The target was thioredoxin from Ruminiclostridium sufflavum: MPVRITENNFKQEILQSRIPVLVEFFTDGCVTCKKFSPLLAEIEEEFKGRVRVYKINANINEKLVAEYTILSAPSLLFFSSGKEIERKTGIYAKEQIAETLNKILEESK

The starting binder was a nanobody: QVQLQESGGGLVQAGGSLRLSCAVSGIDISNYNVYWYRQAPGKQRELVAIIGDNGTAAYADSAKGRFTISRDNTKNTVYLQMDNLKPEDTAVYYCNAQKLYKDYWGQGTQVTVSS

Backbone model:
């Protein structure tokens, strides 16, 4: 299961990561987020060692929500070299997320 | 060459409506995330609305219930319908198409809402 992070460790875990990072912003009442959680765990396992996968609770991380302008949940943000390079808002299939991660890994070489 | 061209801006009285268009050439807009941003004089640029490549839309709190983003893939164009406009909506509006490392911007269209 992806680890939850907060404003306190965002810089270290996401911005300073030497490998790509996938981050889900979720909210406590988000039914879609709960349905998505098992798919995100499968993605984390598939890309173990090549991509870091984290979750951020938008209800309690207001500075990050403001800084990244998180308009709805779920929102998937893709980071490479400390920069957000892709965002997916709402529902995407596991295969679409994996395809995006593979392209990020290929282009980062 | 990729070109994003905004249009539909202008002067409108408070309570009025405008529809902004972002006409795109050089790429297939259905494959991109498209964002509408705005920037008022002396302020930082702010995200107003997103339409994802899956058609899902999301809005800033200042736009919810008043603005609607949509996409017409047959015309390769994204729209921002703006209703019940307020003076604080006065800004230059920009469309942005983004996918991975590809990031394309329009030149902007001025929206001015008079009281």
């Amino acid at each position: 299961m992806p680890v939850r992070i907060t404003e306190n460790n965002f810089k270290q875990e996401i911005l300073q990561s030497r490998i790509p990072v996938l981050v889900e912003f979720f909210t406590d009442g988000c039914v879609t987020c709960k349905k998505f959680s098992p798919l995100l765990a499968e993605i984390e396992e598939e890309f173990k060692g090549r991509v870091r996968v984290y979750k951020i609770n938008a209800n309690i991380n207001e500075k990050l929500v403001a800084e990244y302008t998180i308009l709805s949940a779920p929102s998937l943000l893709f980071f490479s070299s400390g920069k957000e390079i892709e965002r997916k808002t709402g529902i995407y299939a596991k295969e679409q997320i994996a395809e995006t991660l593979n392209k990020i890994l290929e282009e980062s070489k | 060459q990729v070109q994003l061209q905004e249009s539909g801006g202008g002067l409108v009285q408070a309570g009025g409506s405008l529809r902004l268009s972002c006409a795109v050439s050089g790429i297939d807009i259905s494959n991109y995330n498209v964002y509408w941003y705005r920037q008022a004089p002396g302020k930082q640029r702010e995200l107003v609305a997103i339409i994802g490549d899956n058609g899902t839309a999301a809005y800033a709190d200042s736009a919810k219930g008043r603005f609607t983003i949509s996409r017409d893939n047959t015309k390769n164009t994204v729209y921002l319908q703006m209703d019940n406009l307020k003076p604080e909506d006065t800004a230059v509006y920009y469309c942005n198409a983004q996918k991975l490392y590809k990031d394309y911007w329009g030149q902007g269209t001025q929206v001015t809402v008079s009281s």

The site ran along the target's strand from I85 to T89, with loop residues L71 and Y92 to one side and a helix bearing K103, I104 and E107 to the other. The nanobody's CDR2 faced the loops, and its CDR3 met the strand and helix. Numbering is sequential along each chain, not by an antibody scheme. All structures and changes in binding here were predicted, not measured. Each step altered the template, meaning the best design up to that point.

The first step was N54K+K99R. Binder N54 had hydrogen-bonded to the target's Y92 and I91 backbone, while K99 only grazed target I85 and E86. Carrying both substitutions, the binder was predicted to interact far more weakly than the template. It could not be placed reliably, so losing the asparagine's bonds was only a plausible cause.

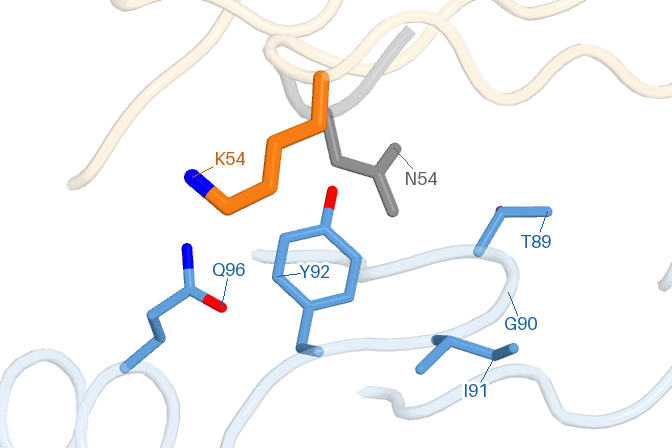
N54K is overlaid on the earlier pose, with the old side chain gray, the new one orange and target residues, including I91 and Y92, blue. The close-ups each come from a single predicted structure, whose polar contacts are dashed; the text goes by what most predictions agree on, which may be fewer bonds.

Y35R+Q98N replaced residues that brushed target R87 and I85, respectively. Against the template, this variant bound tighter in the prediction, and both substitutions were kept. Binder N98 now hydrogen-bonded to the target's I85 backbone, a likelier benefit than R35 sitting near the like-charged target R87, although neither was tested alone.

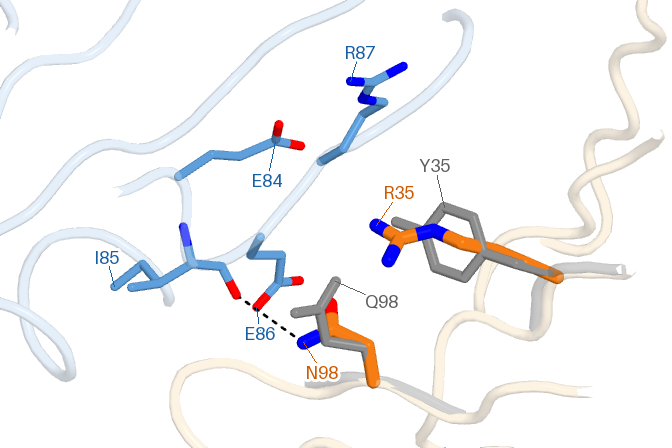
Q98N and Y35R are shown beside target E84 through R87.

N98L then exchanged that backbone-bonding asparagine for leucine. Predicted affinity turned out far lower. Leucine rested against target I85 but could not hydrogen-bond through its side chain, suggesting that the strand's edge needed a polar partner here.

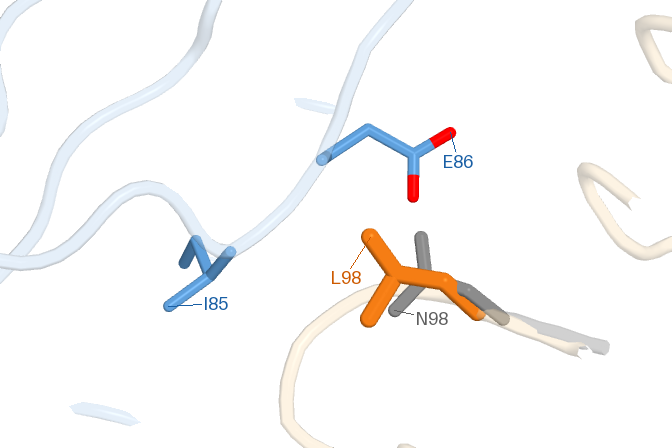
N98L is shown with target I85 and E86.

In A58G+Y101R, the alanine had lain against target L71, and the tyrosine had hydrogen-bonded to target S80 while contacting I85 and E107. With this pair, the modelled interaction was weaker than the template's. Glycine hardly reached L71. Arginine kept the S80 bond and formed a salt bridge with E107, but binder N98 lost its backbone bond. The new charge pair apparently did not repay the losses.

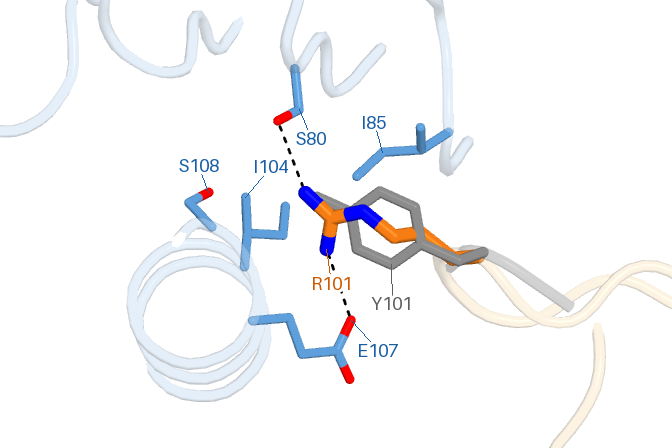
Y101R is shown among target S80, I85 and E107.

K99Q+L100R altered neighbours in CDR3. K99 had skimmed target E86, whereas L100 bonded to it through the backbone and nestled against target E86, K103 and I104. The variant was predicted to bind tighter and became the template. Binder R100 kept the backbone bond and stretched along the helix to a salt bridge with target E107. That probably outweighed its proximity to the positive K103, though a contribution from Q99 could not be excluded.

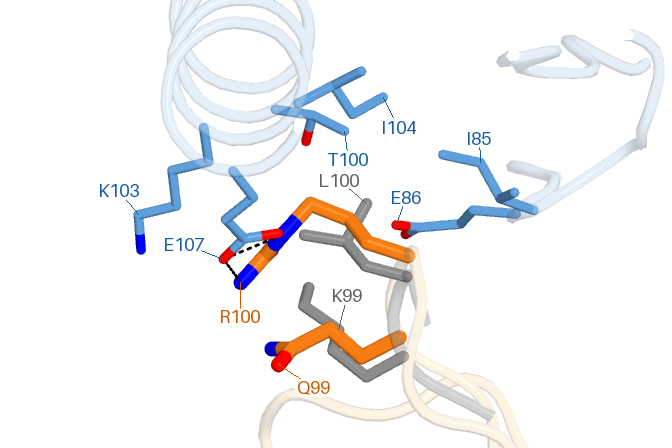
L100R and K99Q appear with target E86, K103, I104 and E107.

A58L+Y101H changed the alanine on target L71 and the tyrosine lying among target S80, I85, I104 and E107. Computed affinity came out far lower. No dependable complex emerged to show whether the bulkier leucine or the smaller, polar ring was responsible.

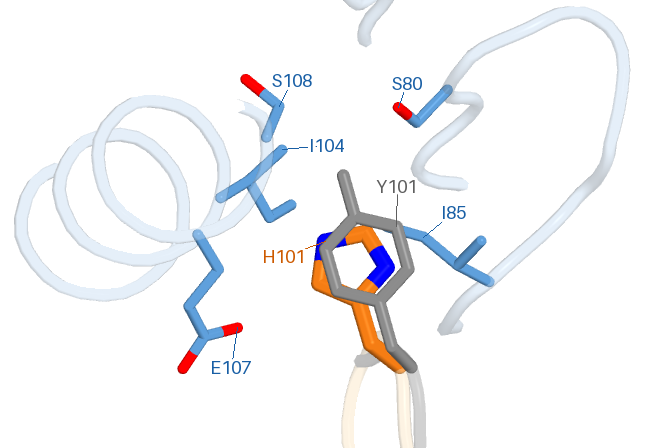
Y101H is overlaid on the earlier pose near target S80, I85 and I104.

S30I changed a CDR1 serine with no lasting target contact. Carrying it, the binder formed a predicted interaction that roughly matched that of the template, which was retained. Isoleucine found no steady partner either, presumably lying too far away.

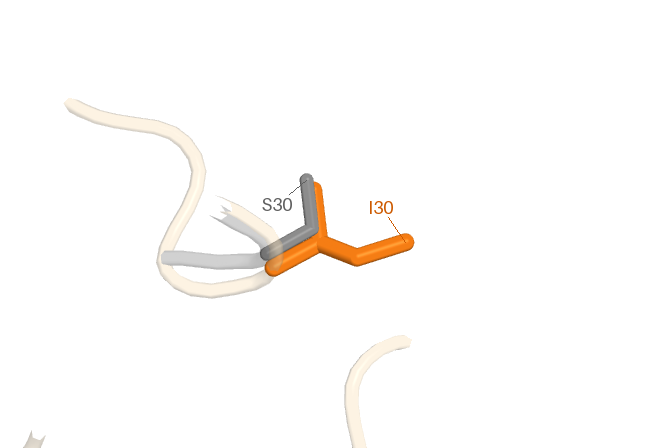
S30I is shown with no target residue near enough to draw.

R100Y replaced the arginine that lay along the helix and paired with target E107. Relative to the template, the variant was expected to bind more weakly. Tyrosine preserved the backbone bond to target E86 and contacts with target T100, K103 and I104, but lost E107, pointing to the salt bridge as arginine's advantage.

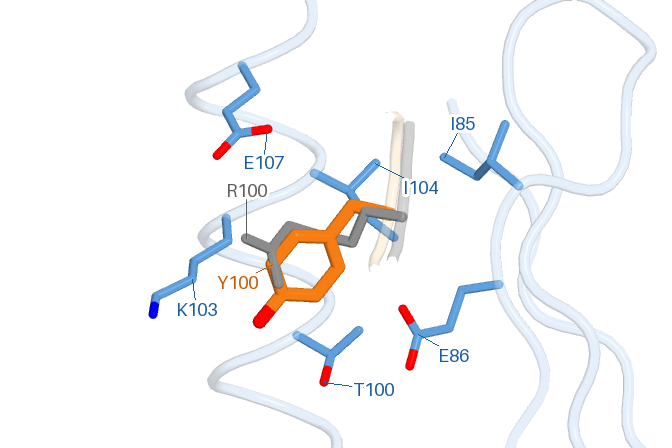
R100Y is shown against target K103, I104 and E107.

A58L+R100I replaced the same arginine together with the alanine on target L71. Predicted affinity was far lower. Isoleucine lost the E107 pairing, and although leucine reached target L71, S72 and T89, binder L47 lost its own contact with L71. Crowding there may have compounded the missing charge.

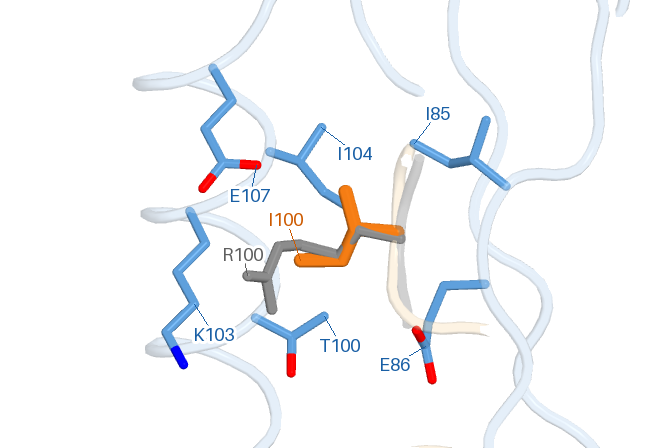
R100I is shown with target T100, K103, I104 and E107.

N33D altered a CDR1 asparagine that hydrogen-bonded to the target's E86 and R87 backbone. With aspartate, the binder's computed interaction was far weaker than the template's. Both bonds disappeared, and a negative charge now sat beside E86, probably turning a partner into a source of repulsion.

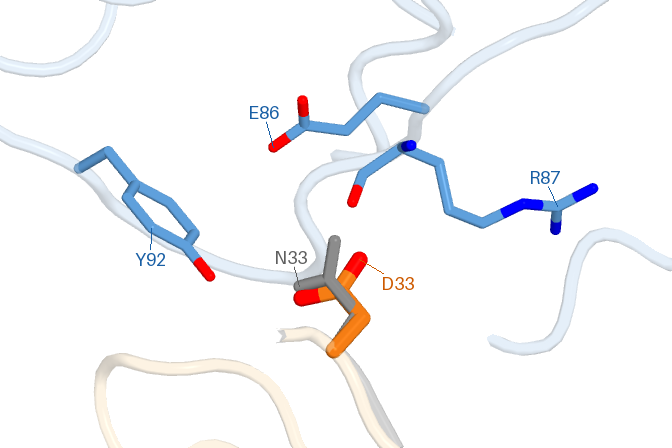
N33D is shown near target E86, R87 and Y92.

D53R+R100I removed an aspartate bonded to target Y92 and the arginine paired with target E107. This variant was predicted to bind far more weakly than the template. Its placement was uncertain, leaving the effect of R53 inseparable from the likely cost of losing R100.

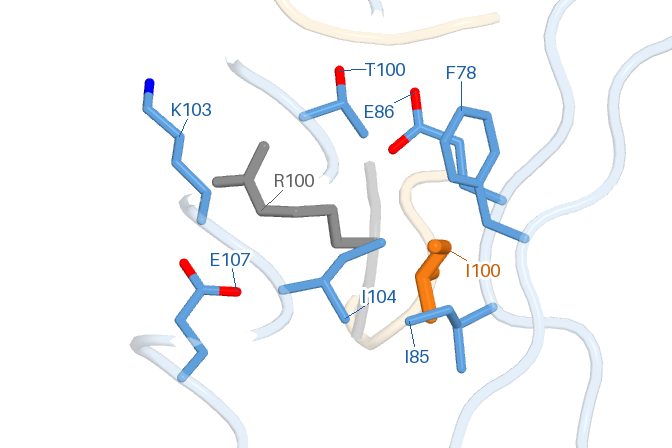
R100I is overlaid on the earlier pose near target E86, I104 and E107.

N54P replaced the CDR2 asparagine bonded to the target's Y92 and I91 backbone. Modelled affinity turned out far lower. Proline still touched Y92 but made neither bond, and binder D53 lost its bond to Y92 too. Nonpolar contact alone seemed insufficient at this loop.

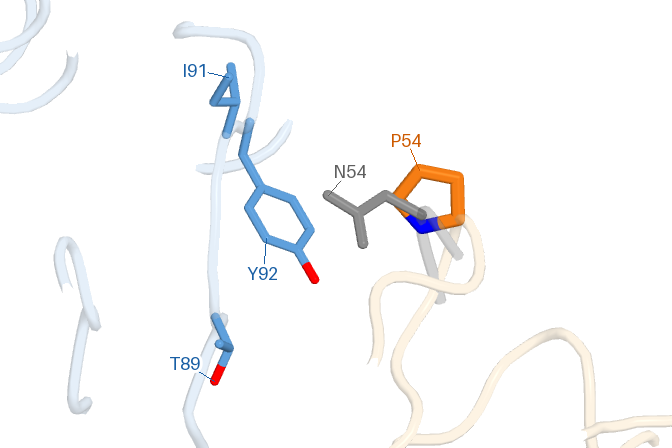
N54P is shown beside target T89, I91 and Y92.

N98R+R100L changed the residues bonded to the target's I85 backbone and paired with its E107. Carrying both, the binder had a far weaker predicted interaction than the template. R98 merely skirted target E84 and I85, and L100 fell short of E107. A new salt bridge from binder R35 to E84 apparently could not compensate.

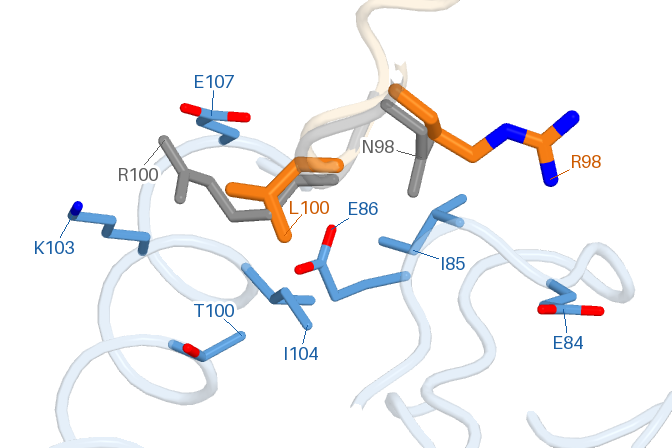
R100L and N98R appear with target E84, I85, I104 and E107.

In I50T+N98D, the isoleucine had leaned on target R87, and the asparagine had held the target's I85 backbone. Compared with the template, the variant bound far more weakly in the prediction. Without a trustworthy binding geometry, contacts could not explain this, although an aspartate might be unwelcome near target E84 and E86.

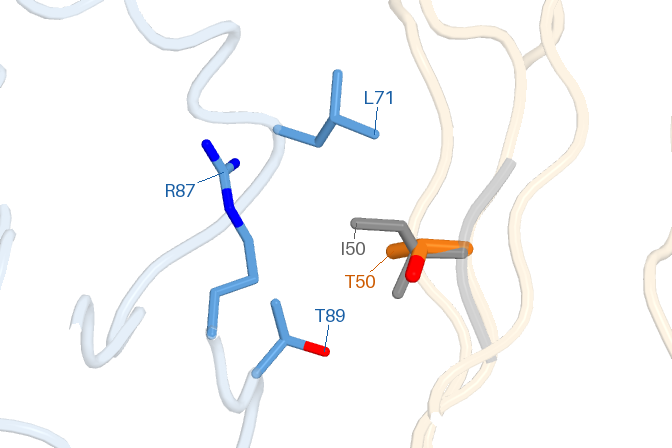
I50T is shown with target L71, R87 and T89.

Y101F removed the hydroxyl from the tyrosine that bonded to target S80 and contacted I85, I104 and E107. Predicted affinity turned out higher, and F101 entered the template. The ring lost the hydrogen bond but kept its neighbours and added target S108, suggesting that this niche valued a snug nonpolar fit over the bond.

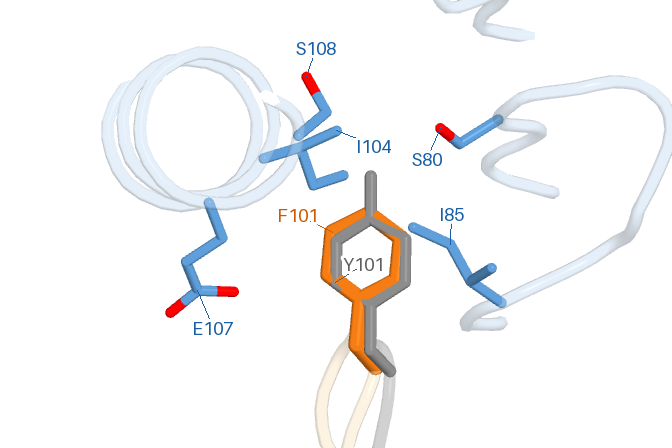
Y101F is shown among target S80, I85, I104 and S108.

R100H+F101Y restored that hydroxyl and replaced the arginine paired with target E107. The resulting interaction was computed to be far weaker than the template's. Histidine gained a hydrogen bond to target E86 but lost target T100 and E107, while tyrosine regained its bond to S80. Given the earlier single substitutions, both changes probably cost something.

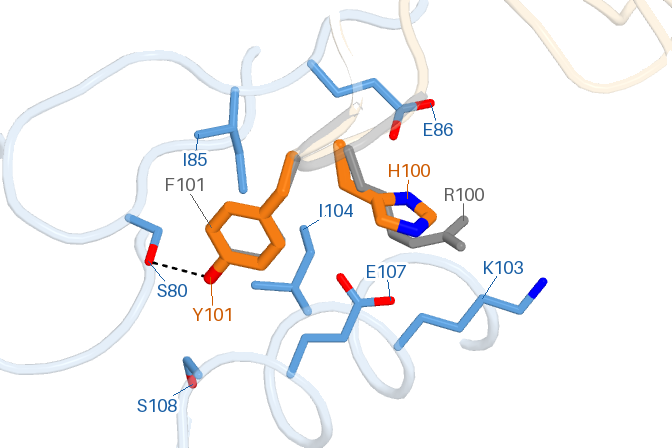
R100H and F101Y appear with target S80, E86 and E107.

R35W+Q99N changed the arginine near target R87 and a glutamine in marginal contact with target E86. The variant was expected to bind far more weakly than the template. It had no reliable placement, so a poor fit for the bulky tryptophan remained conjecture.

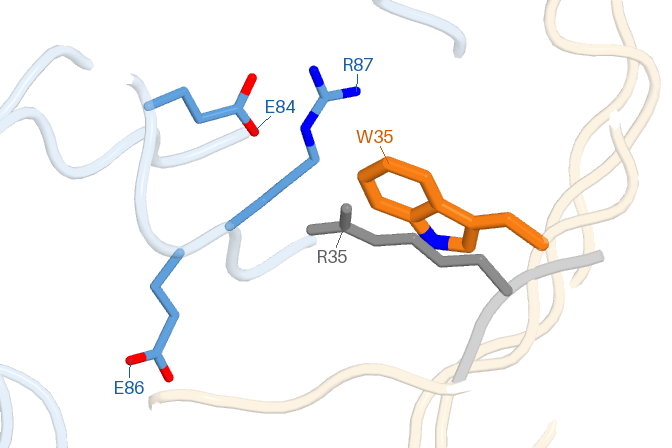
R35W is shown near target E84, E86 and R87.

In N54F+R100P, the asparagine had bonded to the target's I91 backbone, and the arginine to target E86 and E107. Predicted affinity came out far lower. No convincing complex was obtained, but phenylalanine lacks a polar side chain and proline lacks both charge and a backbone NH, so both anchors may have suffered.

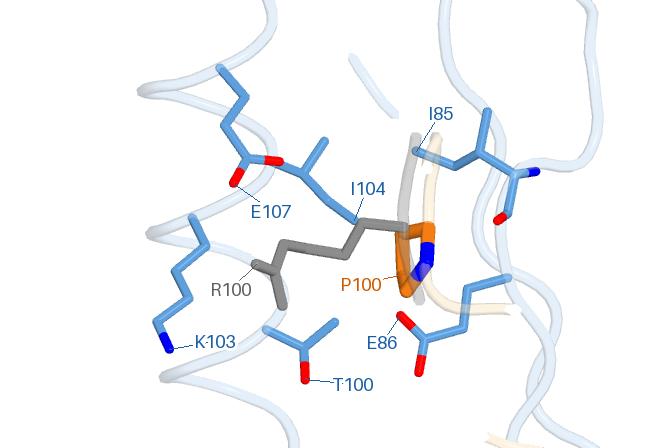
R100P is overlaid on the earlier pose near target E86, K103 and E107.

V34M+I50L+K102R changed two residues without steady target contacts, V34 and K102, along with I50, which now only grazed target L71, R87 and T89. Carrying all three, the binder formed a stronger predicted interaction than the template, and they were kept. L50 settled against L71 and T89, R102 just reached target E107, and M34 still had no steady partner. Binder N54 also gained a bond to the T89 backbone, and binder R35 was no longer close to R87. Better CDR2 packing was a reasonable explanation, but no substitution was isolated.

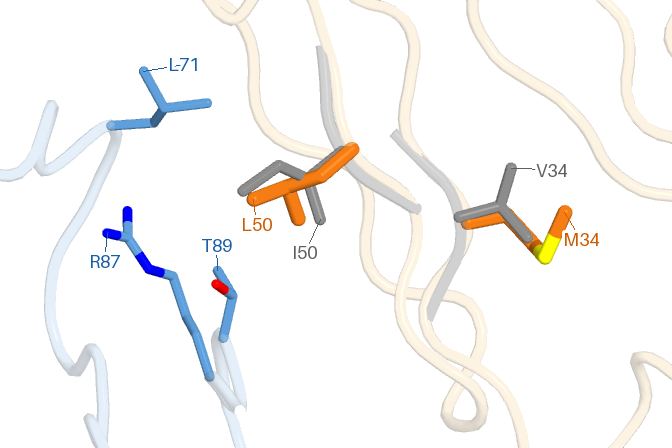
I50L and V34M are shown with target L71, R87 and T89.

The best design overall carried V34M+Y35R+I50L+Q98N+K99Q+L100R+Y101F+K102R and was predicted to bind far better than the start, with a confidently modelled interface: QVQLQESGGGLVQAGGSLRLSCAVSGIDISNYNMRWYRQAPGKQRELVALIGDNGTAAYADSAKGRFTISRDNTKNTVYLQMDNLKPEDTAVYYCNANQRFRDYWGQGTQVTVSS

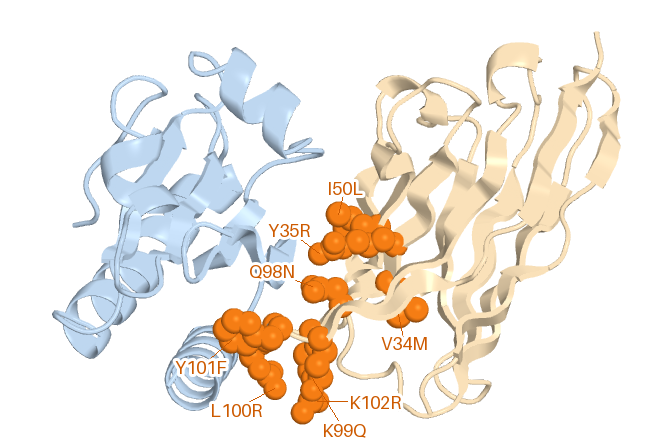
The final complex is shown with the target pale blue, the binder pale orange and side chains that differ from the start as orange spheres.

The predictions favored a binder that met this target's exposed backbone with small, neutral amides: N33 at target R87 (and the E86 side chain), N54 at T89 and I91, and N98 at I85. At the helix they favored arginine at binder position 100, long enough to lie along the surface and pair with target E107, beside phenylalanine at 101 against target I85 and I104. Binder L47, L50 and A58 covered target L71, while binder D53 bonded to Y92, though none of these was tested alone.

The clearest things to avoid were an acid at binder position 33, nonpolar replacements for the asparagines at 54 and 98, and giving up the salt bridge at 100. Variants that resized A58 also fared worse, but always alongside another substitution.